# Designing a minibinder against an FRG domain-containing protein

This site on an FRG domain-containing protein poses a problem of mixed chemistry. Charged side chains sit near aromatic and aliphatic ones, and much of the surface is loop, with backbone groups open to water. A binder has to cover the nonpolar patches while compensating any polar groups it buries.

Target sequence: MKEVELSTIEAYLTLIKQSKEEHSQQGYAIDFLFRGQTFDHPLLPKICRLKAKGDILQVEQTLLQEFKRTNPLLIEPHRPMDDWDYLTLGQHFTLPTRLLDWSNNALTALWFATGESLVASSYSVVWILMAQEEDFAANLETMHPFDVPQTKLVRPRIIKQRINNQSGVFSVASSQELLTKQYMNEIDSYTEKLIKVKIPSTCLKQIRTDLDTLGVNAFSIFPELEGLCTYLQWRYFE

The starting design is a three-helix minibinder of 68 residues: GVNMPPEALAALEAEVRDRLLARADELMRGNRRAYRRLLRETQRYARKLGYPVTEPEAKEVVNEVVRQ

Co-folded model of the target and the binder:
Amino acid sequence: MKEVELSTIEAYLTLIKQSKEEHSQQGYAIDFLFRGQTFDHPLLPKICRLKAKGDILQVEQTLLQEFKRTNPLLIEPHRPMDDWDYLTLGQHFTLPTRLLDWSNNALTALWFATGESLVASSYSVVWILMAQEEDFAANLETMHPFDVPQTKLVRPRIIKQRINNQSGVFSVASSQELLTKQYMNEIDSYTEKLIKVKIPSTCLKQIRTDLDTLGVNAFSIFPELEGLCTYLQWRYFE
Amino acid sequence: GVNMPPEALAALEAEVRDRLLARADELMRGNRRAYRRLLRETQRYARKLGYPVTEPEAKEVVNEVVRQ
Repeated sequence: MKEVELSTIEAYLTLIKQSKEEHSQQGYAIDFLFRGQTFDHPLLPKICRLKAKGDILQVEQTLLQEFKRTNPLLIEPHRPMDDWDYLTLGQHFTLPTRLLDWSNNALTALWFATGESLVASSYSVVWILMAQEEDFAANLETMHPFDVPQTKLVRPRIIKQRINNQSGVFSVASSQELLTKQYMNEIDSYTEKLIKVKIPSTCLKQIRTDLDTLGVNAFSIFPELEGLCTYLQWRYFE
Repeated sequence: GVNMPPEALAALEAEVRDRLLARADELMRGNRRAYRRLLRETQRYARKLGYPVTEPEAKEVVNEVVRQ
């Protein structure tokens, strides 16, 4: 797996541009996906990071069933929802799922990576995934999310505008990968497609300021009152 | 720093690693409540091992796990 250390937005964008140029000659379509982390930890879905009370797959099934049972009273969807939609909704509201969030926007991921770290970390991380067409799930109408045979990528359907404004893509782990707590970054086919970008913590404040100059901030990413308040606090206080 | 046998420290660090992963999303968003809970859980587990730690010592353990 390729690892790169860099300290500026310019270097970050240069890396992405060079990576796109290198892959443009391969004859396959490549989608660049990004995930920002304020400290170094593996690509492991939240449901795997918690201690389940019993068999994790059984707990997952029960969790989804309970989430679905109460959800129609709390959310007024534009259309009938399937289990892909319910997992997307749950992920947005921090339900433990087999999903990981990926952004189509390189600067959005960089913003997440440059957030305030409450733990003492010497660097933050941006994961760059050079996704191929074969990595995307093909038959969402006929395949249940719990039946994916290995980690696949999925573009969620639009459920509500405010829920769909932040992420473009999810990775969905397989049931076997949940049972073994398999890191996505250690799956051979994904290891070859990943770049781990390490950003020294001493650079994060300047990068965050530069992102704001480019119009990328808490409000642009979370265009609701909470995002606005987060942005105003960051902008006008030390 | 932390005063406990190497095998107890390794067990504490393993538990802290699991707890840190469990709260990674909240910690990445700067959630101070999640961070304080991580520290309390670290202290609780150290006490369970028979080697209580202070809050500053719990921070030291968390920071060391992050460096690994």

All structures and binding effects described here are predicted by computation, and none has been measured. Each candidate is made from the template, meaning the best design so far, and compared with it. Substitutions always refer to the binder.

## The target's two loop segments

The first candidate carries N63L in helix 3. Binder Asn63 rests against target Ala120 and hydrogen-bonds to its backbone. Incorporating N63L is predicted to reduce affinity. The variant has no reliable placement on the target, so its contacts are unknown, but leucine's inability to form a side-chain hydrogen bond is a plausible cause.

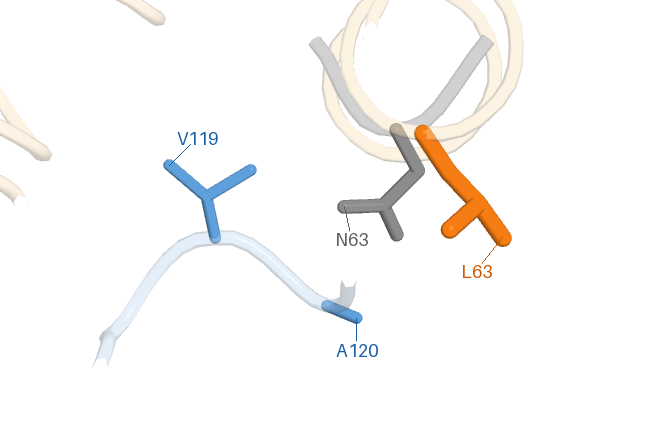
N63L beside target Val119 and Ala120, with the old side chain in gray, the new one in orange and target residues in blue. The close-ups each come from a single predicted structure, whose polar contacts are dashed; only those that persist from model to model count as bonds in the text.

The next candidate is M28D+Y35E+K59I. Binder Met28, in helix 1, lies against target Gln37, Thr38, Phe39 and His41. Binder Tyr35, in helix 2, covers target Leu118 and Val119, while Lys59 in helix 3 has no steady partner. It seems from the prediction that this variant binds far more strongly than the template, which it replaces.

Binder Asp28 still touches target Gln37 and hydrogen-bonds to His41 and to both the side chain and backbone of Thr38. Binder Glu35 hydrogen-bonds to target Ser117 and the backbone of Leu118, a residue that binder Ile59 grazes. Elsewhere, binder Ala24 meets target Phe39, and binder Glu26 and Arg29 form salt bridges with target Lys46 and Asp101, respectively, while binder Arg32 loses target Glu116 and Leu118. The carboxylates probably satisfy polar loop groups that the old residues only covered, although no single substitution can be credited.

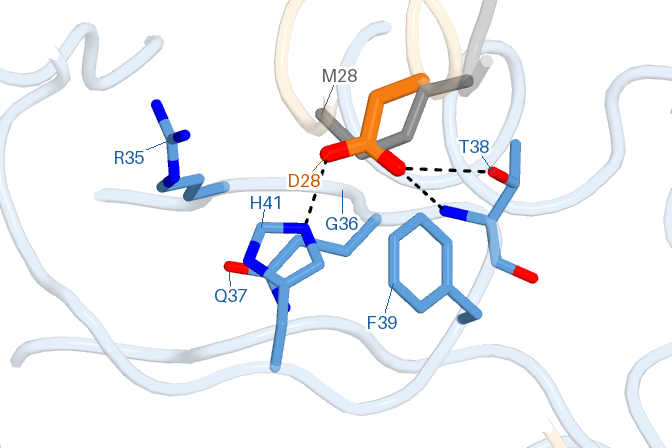
M28D with target Arg35, Gly36, Gln37, Thr38, Phe39 and His41.

V62A shortens a helix 3 valine that leans on target Val119. Predicted binding after V62A: improved, tentatively, and this candidate becomes the template. Binder Ala62 still touches target Val119, while the contact of binder Leu20 with target Phe39 lapses. The smaller side chain may let the helix settle more comfortably against the loop.

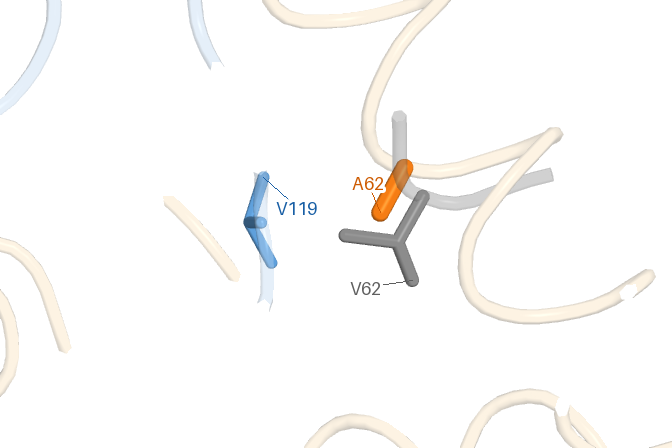
V62A next to target Val119.

E13K+N31S changes binder Glu13 in helix 1 and Asn31 in the following loop, neither of which has a lasting target contact. The modelled interaction between the target and this variant benefits, so both substitutions join the template. The new residues also stay clear of the target, but binder Arg67 gains a hydrogen bond to the backbone of target Ala120. Direct contacts at the substituted positions do not explain the gain.

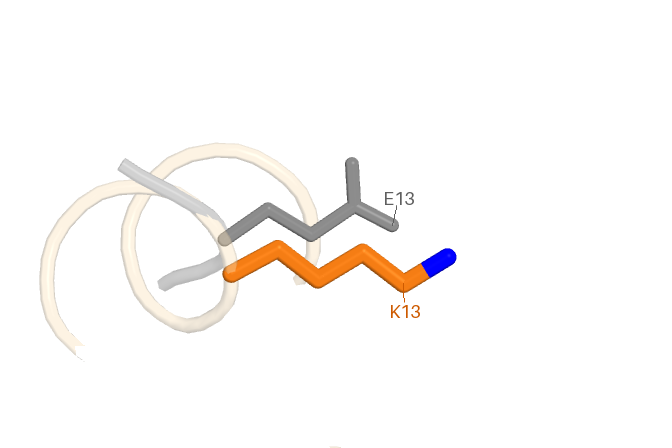
E13K, with no target residue near enough to be drawn.

## Helix 1 and the flanking contacts

L21Q alters helix 1 where binder Leu21 makes a backbone hydrogen bond with target Arg49. Variant L21Q behaves as a compromised binder in the prediction. Binder Gln21 keeps that bond and adds packing against the same arginine, so the contacts offer no clear reason for the decline.

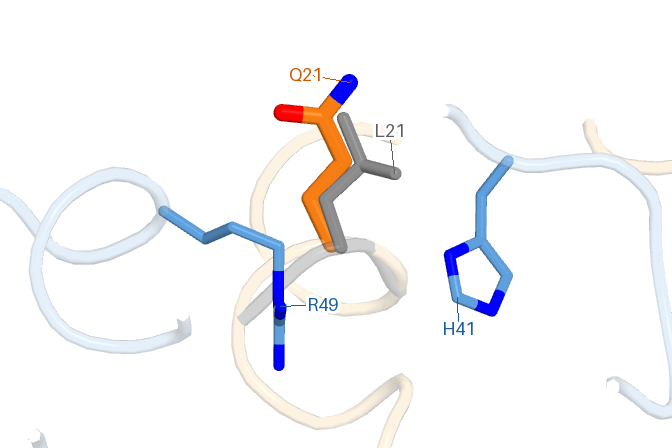
L21Q with target His41 and Arg49.

L20V+E26D+D28E changes the size of three helix 1 side chains. Binder Leu20 touches target Phe39 again in the current template, binder Glu26 pairs with target Lys46, and binder Asp28 hydrogen-bonds to target Thr38 and His41. Incorporating these substitutions is expected to reduce affinity sharply. No dependable bound arrangement emerges. Since each residue keeps its chemical class, reach and shape probably matter at one or more of these positions.

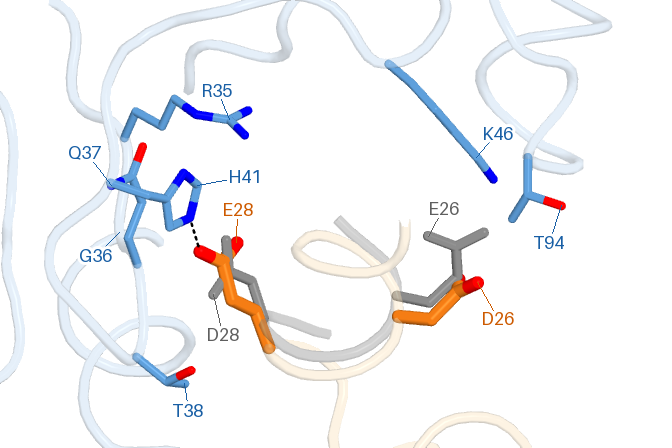
D28E and E26D with target Arg35, Gly36, Gln37, Thr38, His41, Lys46 and Thr94.

A62E puts a carboxylate where binder Ala62 meets target Val119. As modelled, the A62E variant seems to bind less strongly than the template. Binder Glu62 finds no steady partner, and the links from binder Glu26, Glu35 and Arg67 to target Lys46, Ser117 and Ala120, respectively, disappear. A long, charged residue facing a nonpolar one may shift the whole binder.

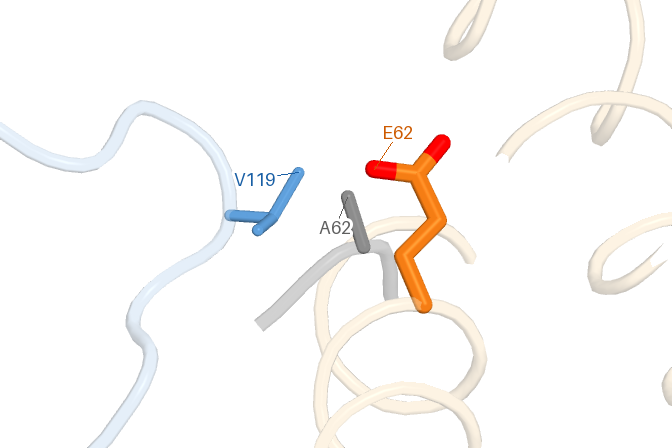
A62E next to target Val119.

E26R+E35P+A62M involves all three helices. Binder Glu26 pairs with target Lys46, binder Glu35 hydrogen-bonds to target Ser117 and Leu118, and binder Ala62 touches target Val119. Computed binding after these substitutions: greatly reduced, tentatively. Binder Arg26 and Met62 make no steady contact, and Pro35 touches target Leu118 without hydrogen bonding. Binder Arg32 regains target Glu116, but binder Arg67 loses its bond to target Ala120. Charge reversal near a lysine, proline within a helix and bulk at position 62 could each contribute.

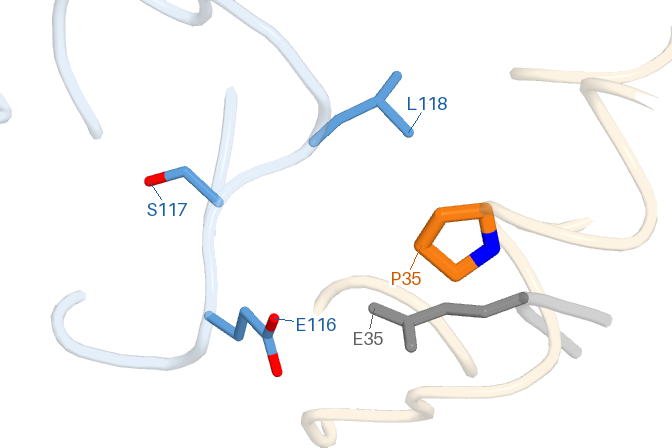
E35P with target Glu116, Ser117 and Leu118.

L20Y+D28L+E35T replaces binder Leu20, which lies on target Phe39, along with binder Asp28 and Glu35, which hydrogen-bond to the two target loops. The predicted interaction between the target and this variant suffers heavily. The complex is too uncertain for contacts to be assigned. Leucine cannot reproduce aspartate's hydrogen bonds, threonine may fall short of the loop, and tyrosine may crowd the target's ring.

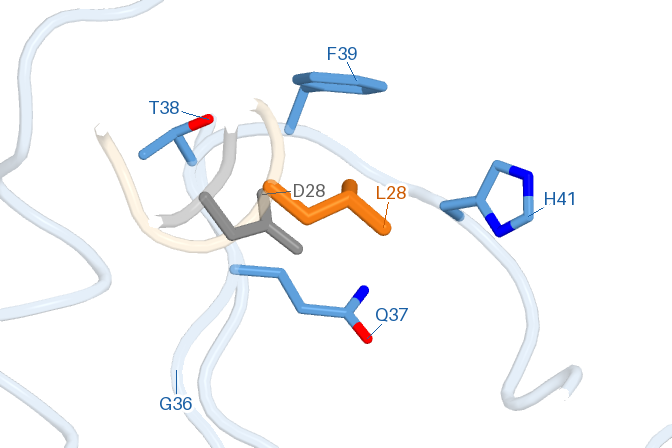
D28L with target Gly36, Gln37, Thr38, Phe39 and His41.

A24V adds two methyl groups to binder Ala24, which sits in helix 1 against target Phe39 and His41. Variant A24V is computed to be a severely compromised binder. Valine keeps both contacts and reaches target Arg49, but binder Leu27 loses target Phe39 and binder Arg67 loses its bond to target Ala120. The branched side chain probably acts as a wedge where the helix needs to lie close.

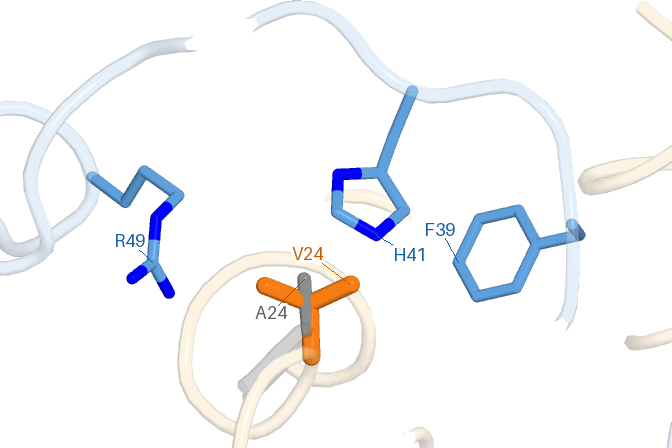
A24V with target Phe39, His41 and Arg49.

## Helix 3 at target Ala120

N63S places a shorter polar residue where binder Asn63 touches target Ala120 and hydrogen-bonds to its backbone. Incorporating N63S is predicted to boost affinity, and the candidate becomes the template. Serine keeps both interactions, so the contacts alone do not explain the gain. It may form the bond with less crowding or less loss of flexibility, which would also fit the result for leucine.

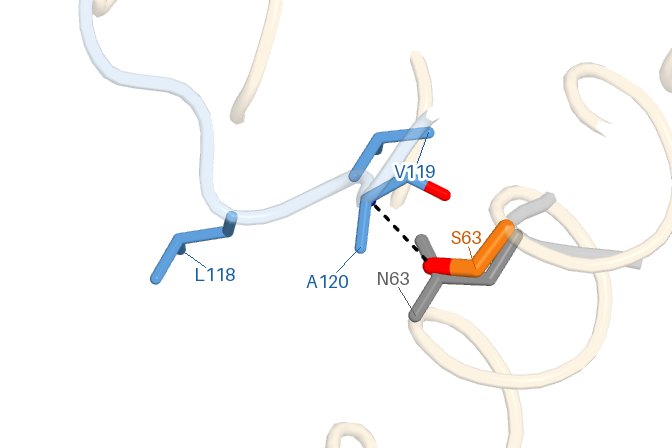
N63S with target Leu118, Val119 and Ala120.

L20G+S63G removes the side chains of binder Leu20, on target Phe39, and binder Ser63, bonded to target Ala120. It seems that this variant binds far less strongly than the template in the model. Both glycines only skim the target. The hydrogen bonds from binder positions 63 and 67 to target Ala120 vanish, as does the packing of binder Ile59 on target Leu118, although binder Arg67 picks up target Ser122. Lost contacts and glycine's tendency to loosen helices are both plausible causes.

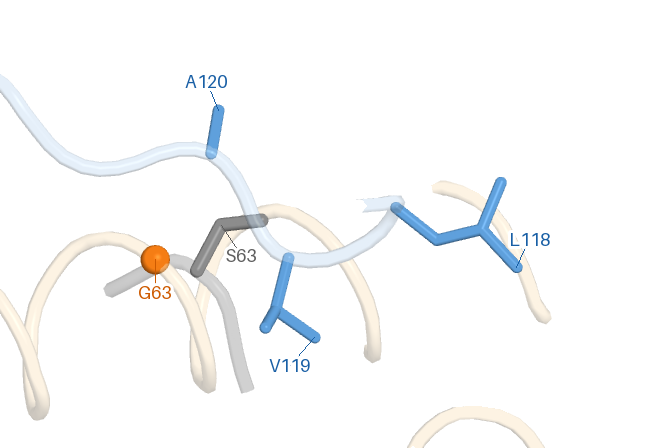
S63G with target Leu118, Val119 and Ala120.

## The charged patch opposite helix 1

D18E lengthens binder Asp18, the salt-bridge partner of target Lys51. Predicted binding after D18E: essentially unchanged, tentatively, so the template keeps aspartate. Glutamate preserves the bridge and also lies against the lysine, whose flexibility probably accommodates either length.

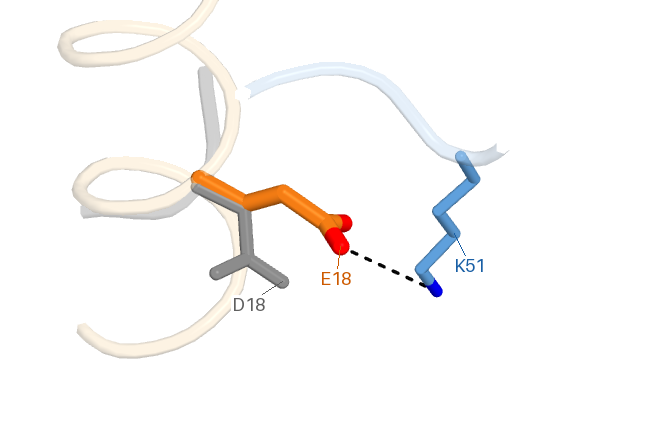
D18E next to target Lys51.

R29V replaces binder Arg29, which in this template rests on target Phe112. Variant R29V behaves as a weaker binder in the prediction. Valine still touches the ring, so the contacts leave the result unexplained. Possible factors are valine's lower helix propensity and the loss of positive charge near target Asp101.

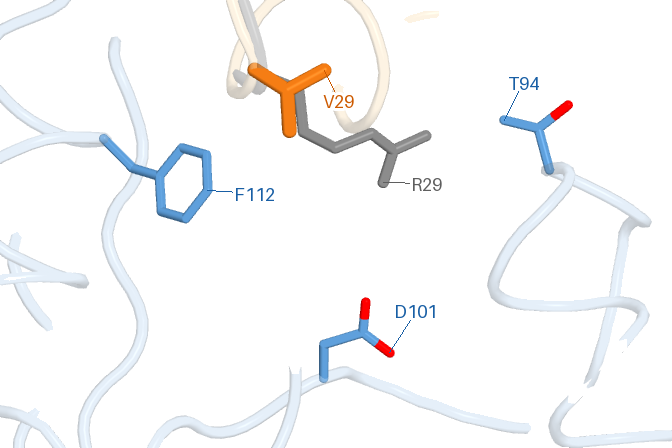
R29V with target Thr94, Asp101 and Phe112.

D25W+L39Q changes binder Asp25, which forms salt bridges with target Arg35 and Arg49, and binder Leu39 in helix 2, which grazes target Leu118. The modelled interaction between the target and this variant suffers greatly. Binder Trp25 trades both bridges for contact with target Thr94, which binder Glu26 no longer touches, and binder Gln39 has no steady partner. Losing the arginine pairing is the likelier cause, though the substitutions are not tested separately.

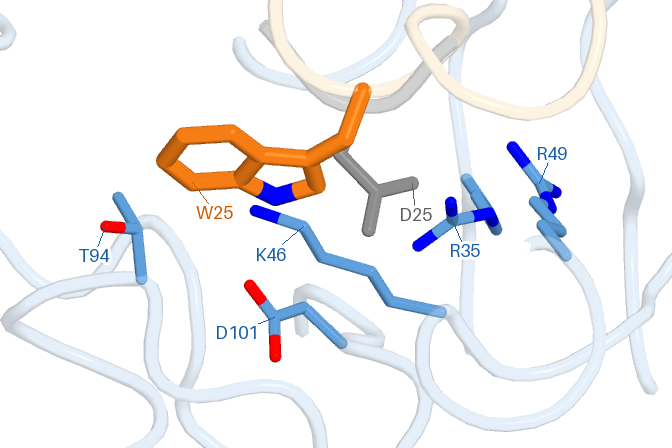
D25W with target Arg35, Lys46, Arg49, Thr94 and Asp101.

## The loop-facing sides of helices 3 and 1

I59V+R67Y alters two helix 3 residues. Binder Ile59 lies against target Leu118, while binder Arg67 hydrogen-bonds to the backbone of target Ala120 and touches Ser121. Incorporating the pair is expected to reduce affinity. Binder Val59 scarcely reaches target Leu118, binder Tyr67 moves to target Ser122 without the hydrogen bond, and binder Arg29 leaves target Phe112. Either substitution may loosen the hold on the loop.

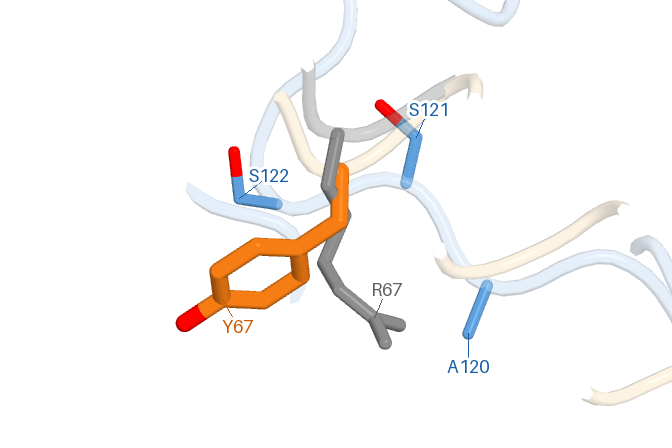
R67Y with target Ala120, Ser121 and Ser122.

L21E+D28Y+A62F introduces a charge and two aromatic rings. Binder Leu21 has a backbone bond with target Arg49, binder Asp28 bonds to target Thr38 and His41, and binder Ala62 touches target Val119. This variant seems, by prediction, to bind far less strongly than the template. Its position on the target cannot be established. The rings plausibly overfill two close contacts, and tyrosine removes the carboxylate at position 28, but the individual effects remain unknown.

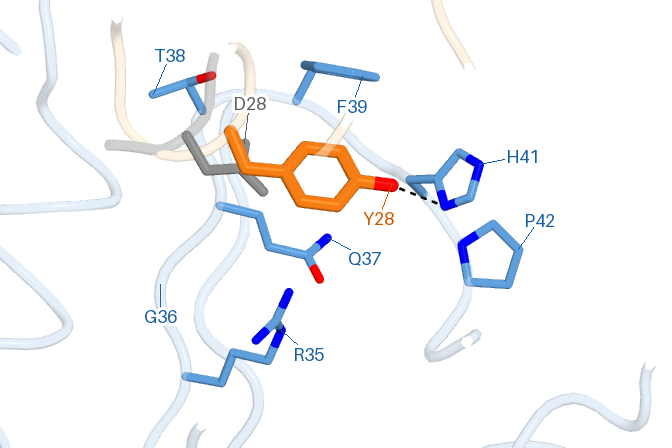
D28Y with target Arg35, Gly36, Gln37, Thr38, Phe39, His41 and Pro42.

## The whole interface

The best design overall carries E13K+M28D+N31S+Y35E+K59I+V62A+N63S. Its interface is modelled with confidence, and it is predicted to bind far better than the starting design.

Final sequence: GVNMPPEALAALKAEVRDRLLARADELDRGSRRAERRLLRETQRYARKLGYPVTEPEAIEVASEVVRQ

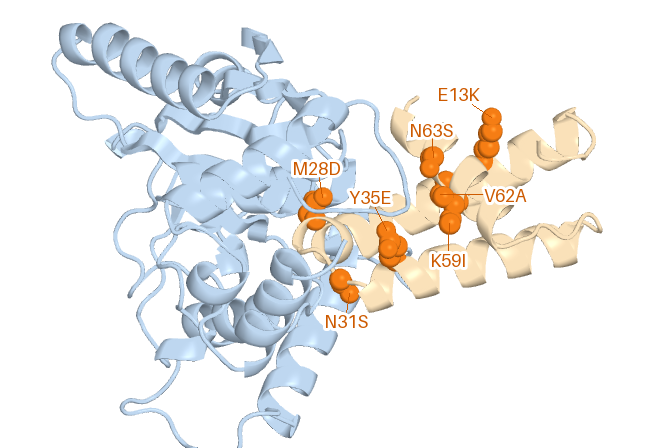
The final complex, with the target in pale blue, the binder in pale orange and the side chains that differ from the start as orange spheres.

The predictions favor an acidic face on helix 1. Binder Asp25 pairs with target Arg35 and Arg49, binder Glu26 with target Lys46, and either acid at binder position 18 with target Lys51. They also favor carboxylates at the loops, with binder Asp28 at target Thr38 and His41 and binder Glu35 at target Ser117 and Leu118. Except at position 18, the support for these acids comes from combined substitutions.

Where the helices approach closely, the predictions favor small residues: alanine at binder positions 24 and 62, and serine at 63 to bond with the target backbone. Around them, the preferred design keeps binder Leu20 and Leu27 on target Phe39, binder Ile59 on target Leu118 and binder Arg67 at target Ala120, along with binder Leu21 and Arg29. The changes to avoid, as modelled, are added bulk at 24 or 62, loss of hydrogen bonding at 63, and combinations that remove or resize the central acids or put glycine or proline into the contacting helices.